User: The target is a ferritin-like domain-containing protein from an Acidobacteriota bacterium: MLATARAAGVASPALAALTGGKALARTEETDLEILSAALLLEHHAIALYGHGLKLSLFPPGLRAYATEFRGDHQGHRDTQAAIMEERGAVAPVPRDDYDFAHAPAGDDFVRLALEIEIAAQRAYTGLISHIRTSDYLLSAAFILIDEVRHMTVWQRVLGLRIY

The starting design is a nanobody: QVQLQESGGGLVQAGGSLKLSCTASGLIFRIFSMGWFRQIARKKREFVASISGFGGTTNYLDSVKGRFIISRDDAKNTLYLQMNSLKPEDTAVYYCAASVLELRPDRPSYYDYWGQGTQVTVSS

Predicted complex (target, then binder):
Amino acid sequence: MLATARAAGVASPALAALTGGKALARTEETDLEILSAALLLEHHAIALYGHGLKLSLFPPGLRAYATEFRGDHQGHRDTQAAIMEERGAVAPVPRDDYDFAHAPAGDDFVRLALEIEIAAQRAYTGLISHIRTSDYLLSAAFILIDEVRHMTVWQRVLGLRIY
Amino acid sequence: QVQLQESGGGLVQAGGSLKLSCTASGLIFRIFSMGWFRQIARKKREFVASISGFGGTTNYLDSVKGRFIISRDDAKNTLYLQMNSLKPEDTAVYYCAASVLELRPDRPSYYDYWGQGTQVTVSS
């Protein structure tokens, strides 16, 4: 499905000469910047869910949802890191200094998880309009659908309106 | 590689004004939430102001509300902090920071990138 970065990222020397190289190189560079930003976001979400699951901060009846959503973010991370690597770039790694010590347990932790999903959805909505390669655009669209699905589940669980 | 570079610091007398700038490269500036923090030696970095991506919400430390104005120019990849009515207690190194998440703008741990800082000194 995904073209390798070598296949897609090599604007042929002939094509680069025809276009002056700027638009295609800038387009490829823009997608790598987007992938890098998206990976920072996914790392943060994975860390938050991991923290909540490790310390039993989710209400017990919601642990299965939290586990599934963390797994989805791990899949988003893996897909986007693979795209970066196929294109010859180094994928950013998670930080080792995330600090969730202030995060309350129970429904308040679910609200924090909802906040990160809303933030993720907003970020992907802004990012998707700048994606230039169709294989990454398709991947990002599926990721955005997951973020909205996560938001909707948490909103429903918390008795909030779904919009 | 992402770089954030502050400028505009210096020495100013109490009651005066300074405008700080932070120029960003290596990122899609408009999607990032941006913040200003300040640090007096051996203390934790203190939140000053933030502005969300997409021309959004601003937040301020209570002690600077009405005196400081955060703004951004997405076309120039530049964040600003207009500091008016400066007081000696505003003396600090001021840092620019960026995060793709708009979650906890007042917490340094939610920012992914940091500048090197610019010194602001307010004399009596």

How does it sit, numbering each chain sequentially?

Reply: The binder's CDR3 supplies most of the contacts. Its V100, L101 and L103 lie against target helices, while R104 and D112 form salt bridges with target E115 and R95. Binder S109 and Y110 meet the target loop spanning R95 to H102. CDR1 reaches target I34, A37, L127 and H130, and CDR2 rests on G126. All structures and outcomes here come from computation, not experiment.

User: The first round is R30->I in CDR1, where the arginine hydrogen-bonds to target H130. Does it tend to improve or spoil predicted binding?

Reply: It seems to do neither. Isoleucine makes no lasting contact with the target, so the hydrogen bond appears dispensable. The starting design remains the current lead.

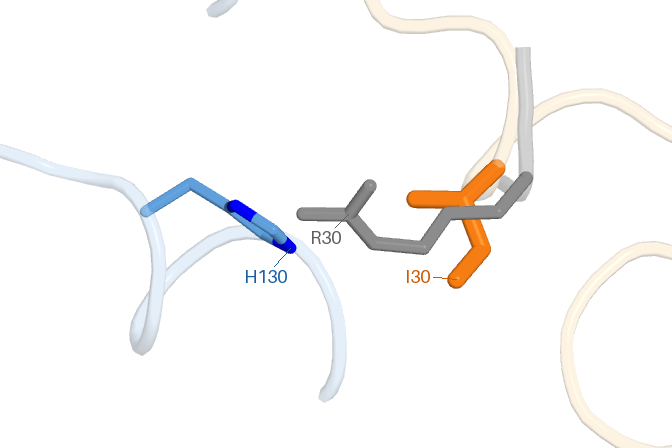
R30->I beside target H130, with the old side chain gray, the new one orange and target residues blue. Each close-up shows one of several predicted models, with close polar atoms joined by dashes; a bond that most other predictions lack is treated as absent in the text.

User: Binder Y110 in CDR3 lies against target H44, F100 and H102. Predict the consequence of Y110->R for engagement.

Reply: Probably much weaker engagement, so the edit is dropped. The variant has no reliable placement on the target. A flexible, charged chain is likely a poor substitute for a flat ring among these aromatic neighbours.

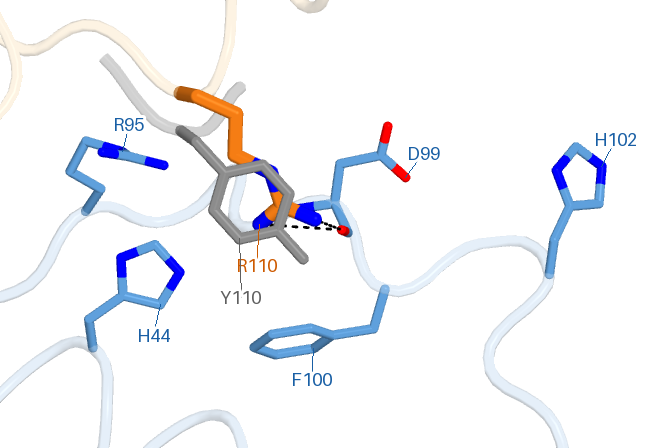
Y110->R with target H44, R95, D99, F100 and H102.

User: The backbone of binder S109 hydrogen-bonds to target R95. Does S109->N sacrifice predicted binding strength?

Reply: Yes, strength is predicted to fall, and serine stays. Asparagine keeps the backbone bond and adds contact with target D99, so the contacts don't explain the loss.

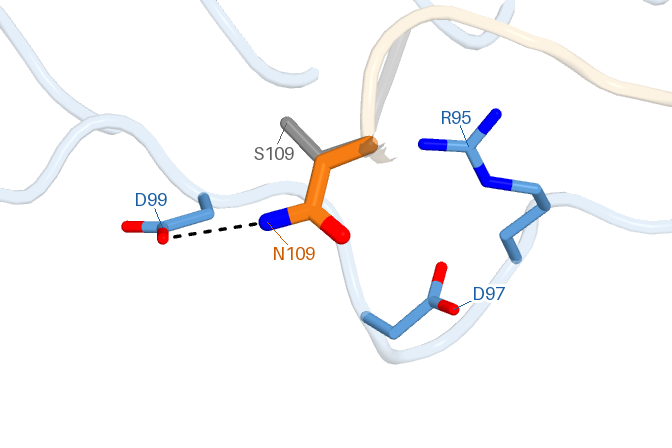
S109->N with target R95, D97 and D99.

User: Binder Y111 only grazes target R95. Can the Y111->N variant out-bind the current lead in the predictions?

Reply: No, it is predicted to fall far short, and no dependable complex emerges. So faint a contact cannot account for that. The ring may instead support the shape of CDR3.

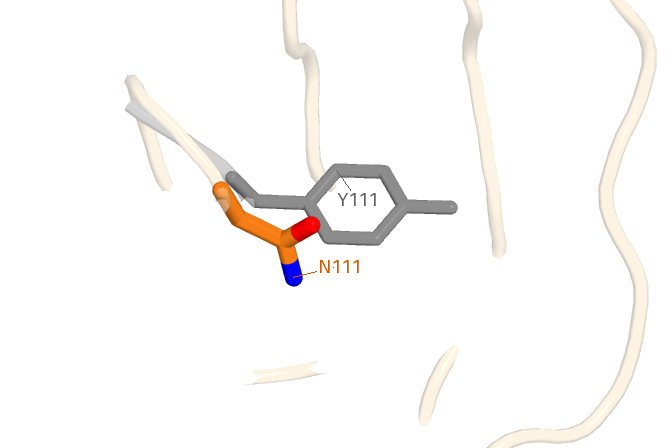
Y111->N, with the variant laid onto the earlier design's pose and no target residue close enough to draw.

User: In CDR2, binder F54 rests on target G126. Is F54->Y expected to be favourable for binding?

Reply: Yes, it is predicted to be favourable, and this becomes the current lead. Tyrosine still covers G126, where the lack of a side chain leaves room for a ring. Elsewhere, binder E102 gains a salt bridge with target R122, and binder Y110 a hydrogen bond to target H102. The added hydroxyl may help indirectly, by shifting how the nanobody sits.

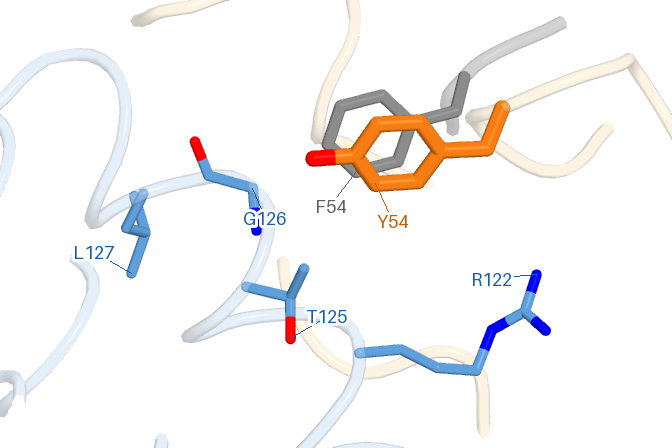
F54->Y with target R122, T125, G126 and L127.

User: Binder R104 forms a salt bridge with target E115. Does R104->T tend to improve or spoil predicted binding?

Reply: It tends to spoil it in the model, so arginine stays. Threonine hydrogen-bonds to E115, but the charge pairing is gone, and binder L101 loses contact with target I116. A long, positive side chain seems to suit this acidic spot better.

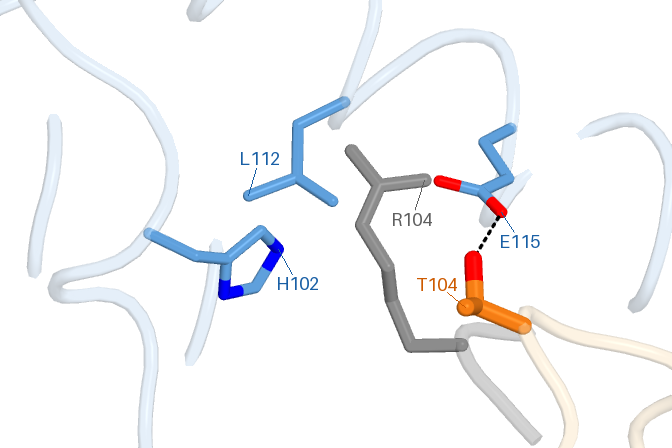
R104->T with target H102, L112 and E115.

User: This round combines Y110->E and Y111->H. Binder Y110 touches target H44, F100 and H102, hydrogen-bonding to the last, and the Y111 backbone now bonds to target R95. What is the predicted consequence?

Reply: Probably far weaker engagement, and neither edit is kept. The model cannot settle on a bound position. With both tyrosines replaced, this round cannot divide the blame.

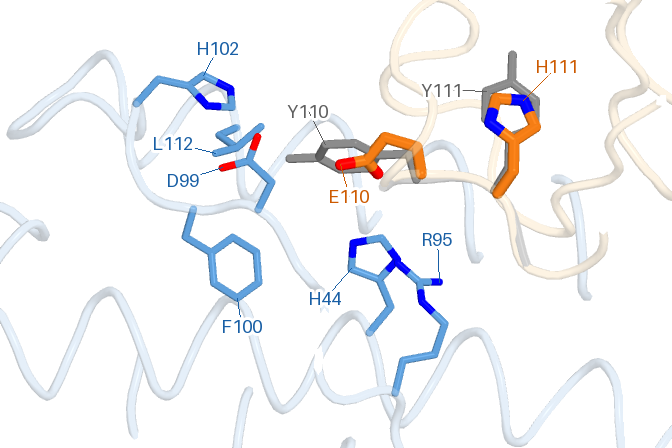
Y110->E and Y111->H with target H44, R95, D99, F100, H102 and L112.

User: Does Y110->E alone, replacing that same ring against target H44, F100 and H102, sacrifice predicted strength?

Reply: Yes, the predicted loss is large, again without a trustworthy pose, so the edit is discarded. It does this damage without help from Y111->H. Glutamate probably cannot supply the broad surface these target rings favour.

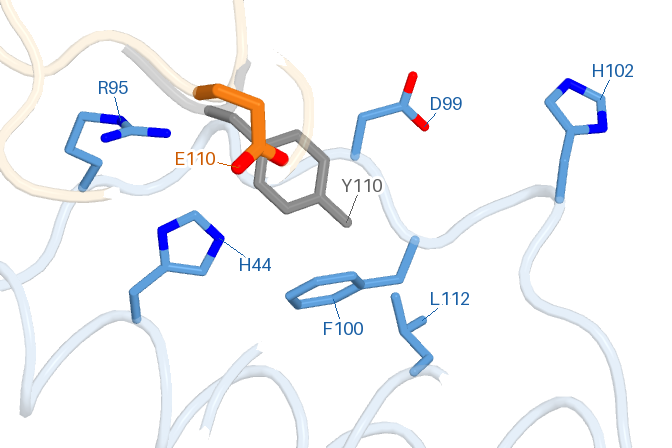
Y110->E with target H44, R95, D99, F100, H102 and L112.

User: Binder L101 nestles among target L41, H44, I116 and A119. Can L101->G out-bind the current lead in the model?

Reply: No, it is predicted to fall far short, with no convincing docked arrangement. Glycine presumably leaves this mostly hydrophobic hollow empty, and may also loosen CDR3. Leucine stays.

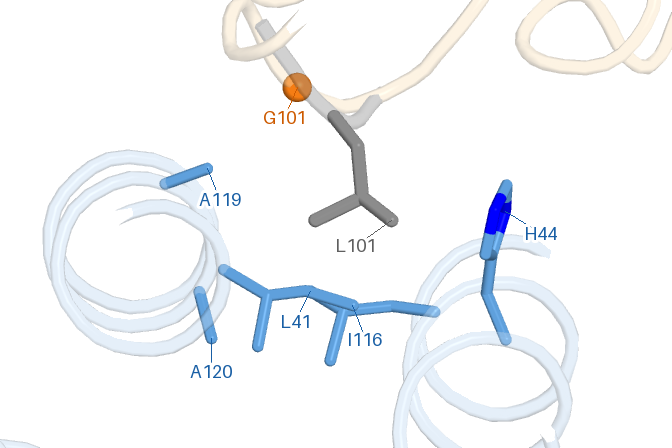
L101->G, with the variant laid onto the earlier design's pose, among target L41, H44, I116, A119 and A120.

User: In CDR1, binder F32 now just brushes target A37. Is F32->S expected to be favourable?

Reply: No, it is predicted to be strongly unfavourable and is not kept. Serine holds no steady target contact, and binder R107 and Y110 both lose touch with target H102. Those distant losses suggest that the phenylalanine helps position the binding loops.

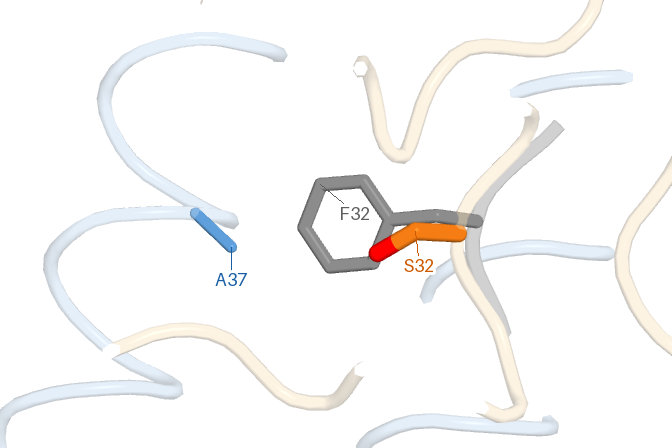
F32->S beside target A37.

User: Y110->R returns, now alongside Y54, where binder Y110 meets target H44 and F100 and hydrogen-bonds to H102. Does it improve or spoil predicted binding?

Reply: It is predicted to spoil it badly, leaving no credible pose, and the current lead stands. Both charges have fared poorly here, which points to loss of the ring as the shared problem.

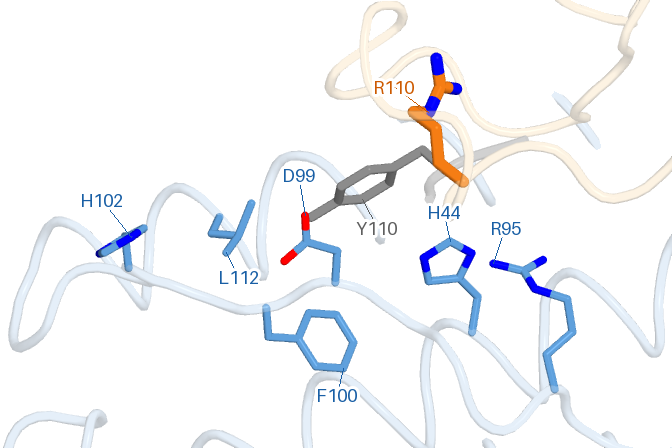
Y110->R with target H44, R95, D99, F100, H102 and L112.

User: Binder I31 contacts target L127, and binder L103 contacts target E115 and I116. Predict the consequence of I31->Y with L103->R.

Reply: Probably much weaker engagement, so both are dropped. The complex cannot be placed with confidence. Tyrosine might crowd the helix, or arginine might disturb the packing against I116, but neither edit is tested alone.

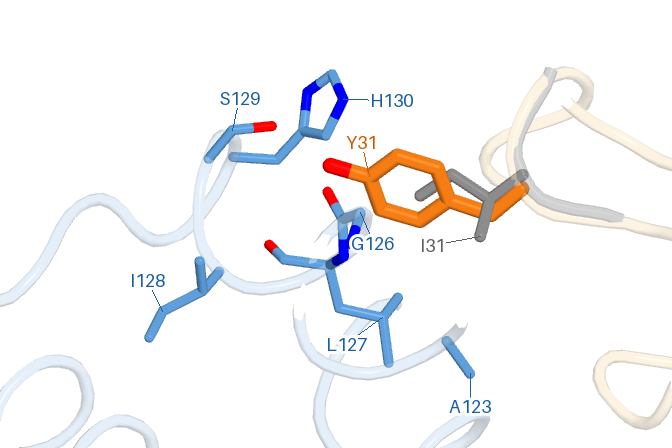
I31->Y, with the variant laid onto the earlier design's pose, near target A123, G126, L127, I128, S129 and H130.

User: Binder R30 hydrogen-bonds to target H130, and binder I31 leans on target L127. Does R30->I with I31->L sacrifice predicted strength?

Reply: No, predicted strength improves, and both edits join the current lead. Binder L31 spreads across target G126, L127 and H130, while I30 only skims H130. The salt bridge from binder E102 to target R122 disappears. Since R30->I was neutral earlier, leucine's fit along the helix is the likelier cause, although I31->L is never tested alone.

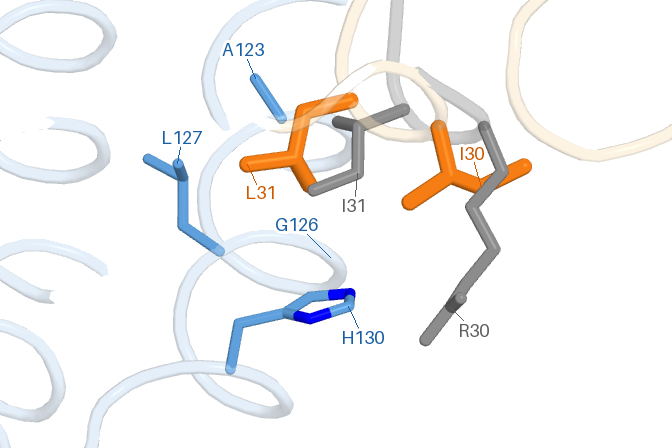
R30->I and I31->L with target A123, G126, L127 and H130.

User: Y110->F removes the hydroxyl from the binder tyrosine that touches target H44 and F100 and bonds to H102. Can it out-bind the current lead in the predictions?

Reply: No, it is predicted to fall short, though less severely than the charged replacements. Phenylalanine retains only the H44 contact. The ring seems to preserve docking, while the hydroxyl probably secures it against H102. Tyrosine stays.

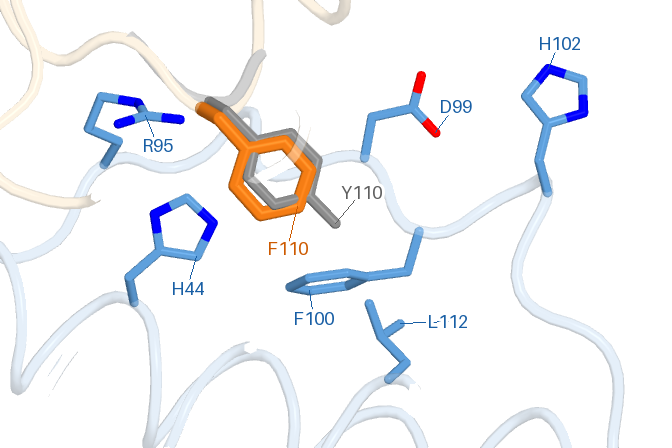
Y110->F with target H44, R95, D99, F100, H102 and L112.

User: In CDR1, binder L27 makes only glancing contact with target E33. Is L27->A expected to be favourable?

Reply: Yes, it is predicted to be favourable, giving a new current lead. The A27 backbone hydrogen-bonds to E33, perhaps because a smaller side chain lets the loop approach. Binder V100 gains contact with target A123, and binder S109 with target Y98. Meanwhile, binder F32 leaves target A37, and binder Y54 loses a hydrogen bond it had acquired with target H130.

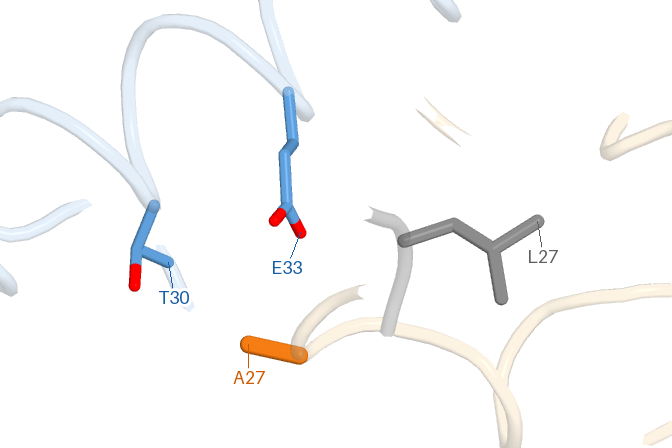
L27->A, with the old binder laid onto the new pose, near target T30 and E33.

User: Binder E102 now lightly touches target A119. Does E102->V tend to improve or spoil predicted binding?

Reply: It tends to spoil it in the model, so glutamate stays. Valine finds no persistent target contact. The contacts offer little explanation, since the salt bridge with target R122 was already gone.

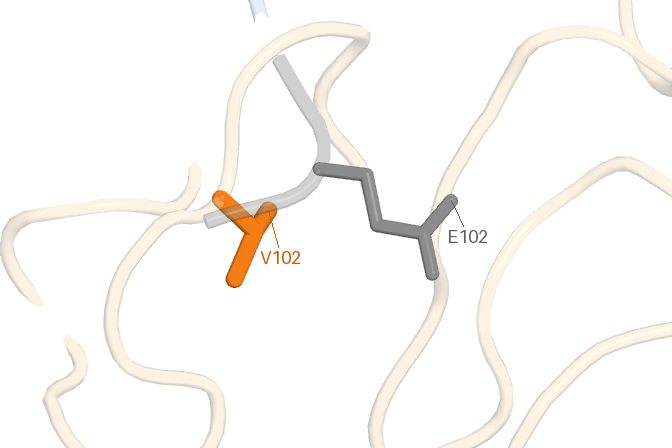
E102->V, with no target residue close enough to draw.

User: Which design comes out best overall?

Reply: The one carrying L27->A, R30->I, I31->L and F54->Y. It is predicted to bind far better than the start, with a confidently modelled interface: QVQLQESGGGLVQAGGSLKLSCTASGAIFILFSMGWFRQIARKKREFVASISGYGGTTNYLDSVKGRFIISRDDAKNTLYLQMNSLKPEDTAVYYCAASVLELRPDRPSYYDYWGQGTQVTVSS

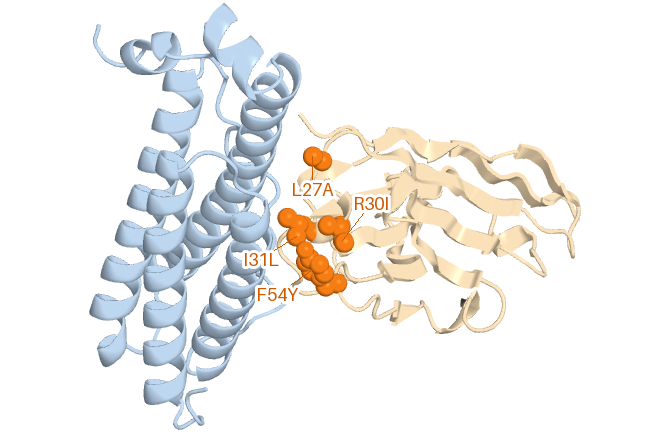
The final complex, with the target pale blue, the binder pale orange and side chains that differ from the start as orange spheres.

User: What does this target want from a binder?

Reply: The predictions favour keeping the CDR3 core: leucine at 101 in the hydrophobic hollow between target helices, tyrosine at 110 against target H44 and H102, and arginine at 104 opposite target E115. Binder V100, L103 and Y113 add packing, and D112 pairs with target R95, though none of these is tested alone.

Around that core, they favour a small residue at binder 27 near target E33, leucine at 31 along target G126, L127 and H130 (tested with isoleucine at 30), and tyrosine over phenylalanine at 54.

They disfavour charge at binder 110, glycine at 101, asparagine at 109 and valine at 102. They also warn against swapping binder F32 or Y111 for small polar residues, since a ring that scarcely meets the target may still hold the binding loops in place.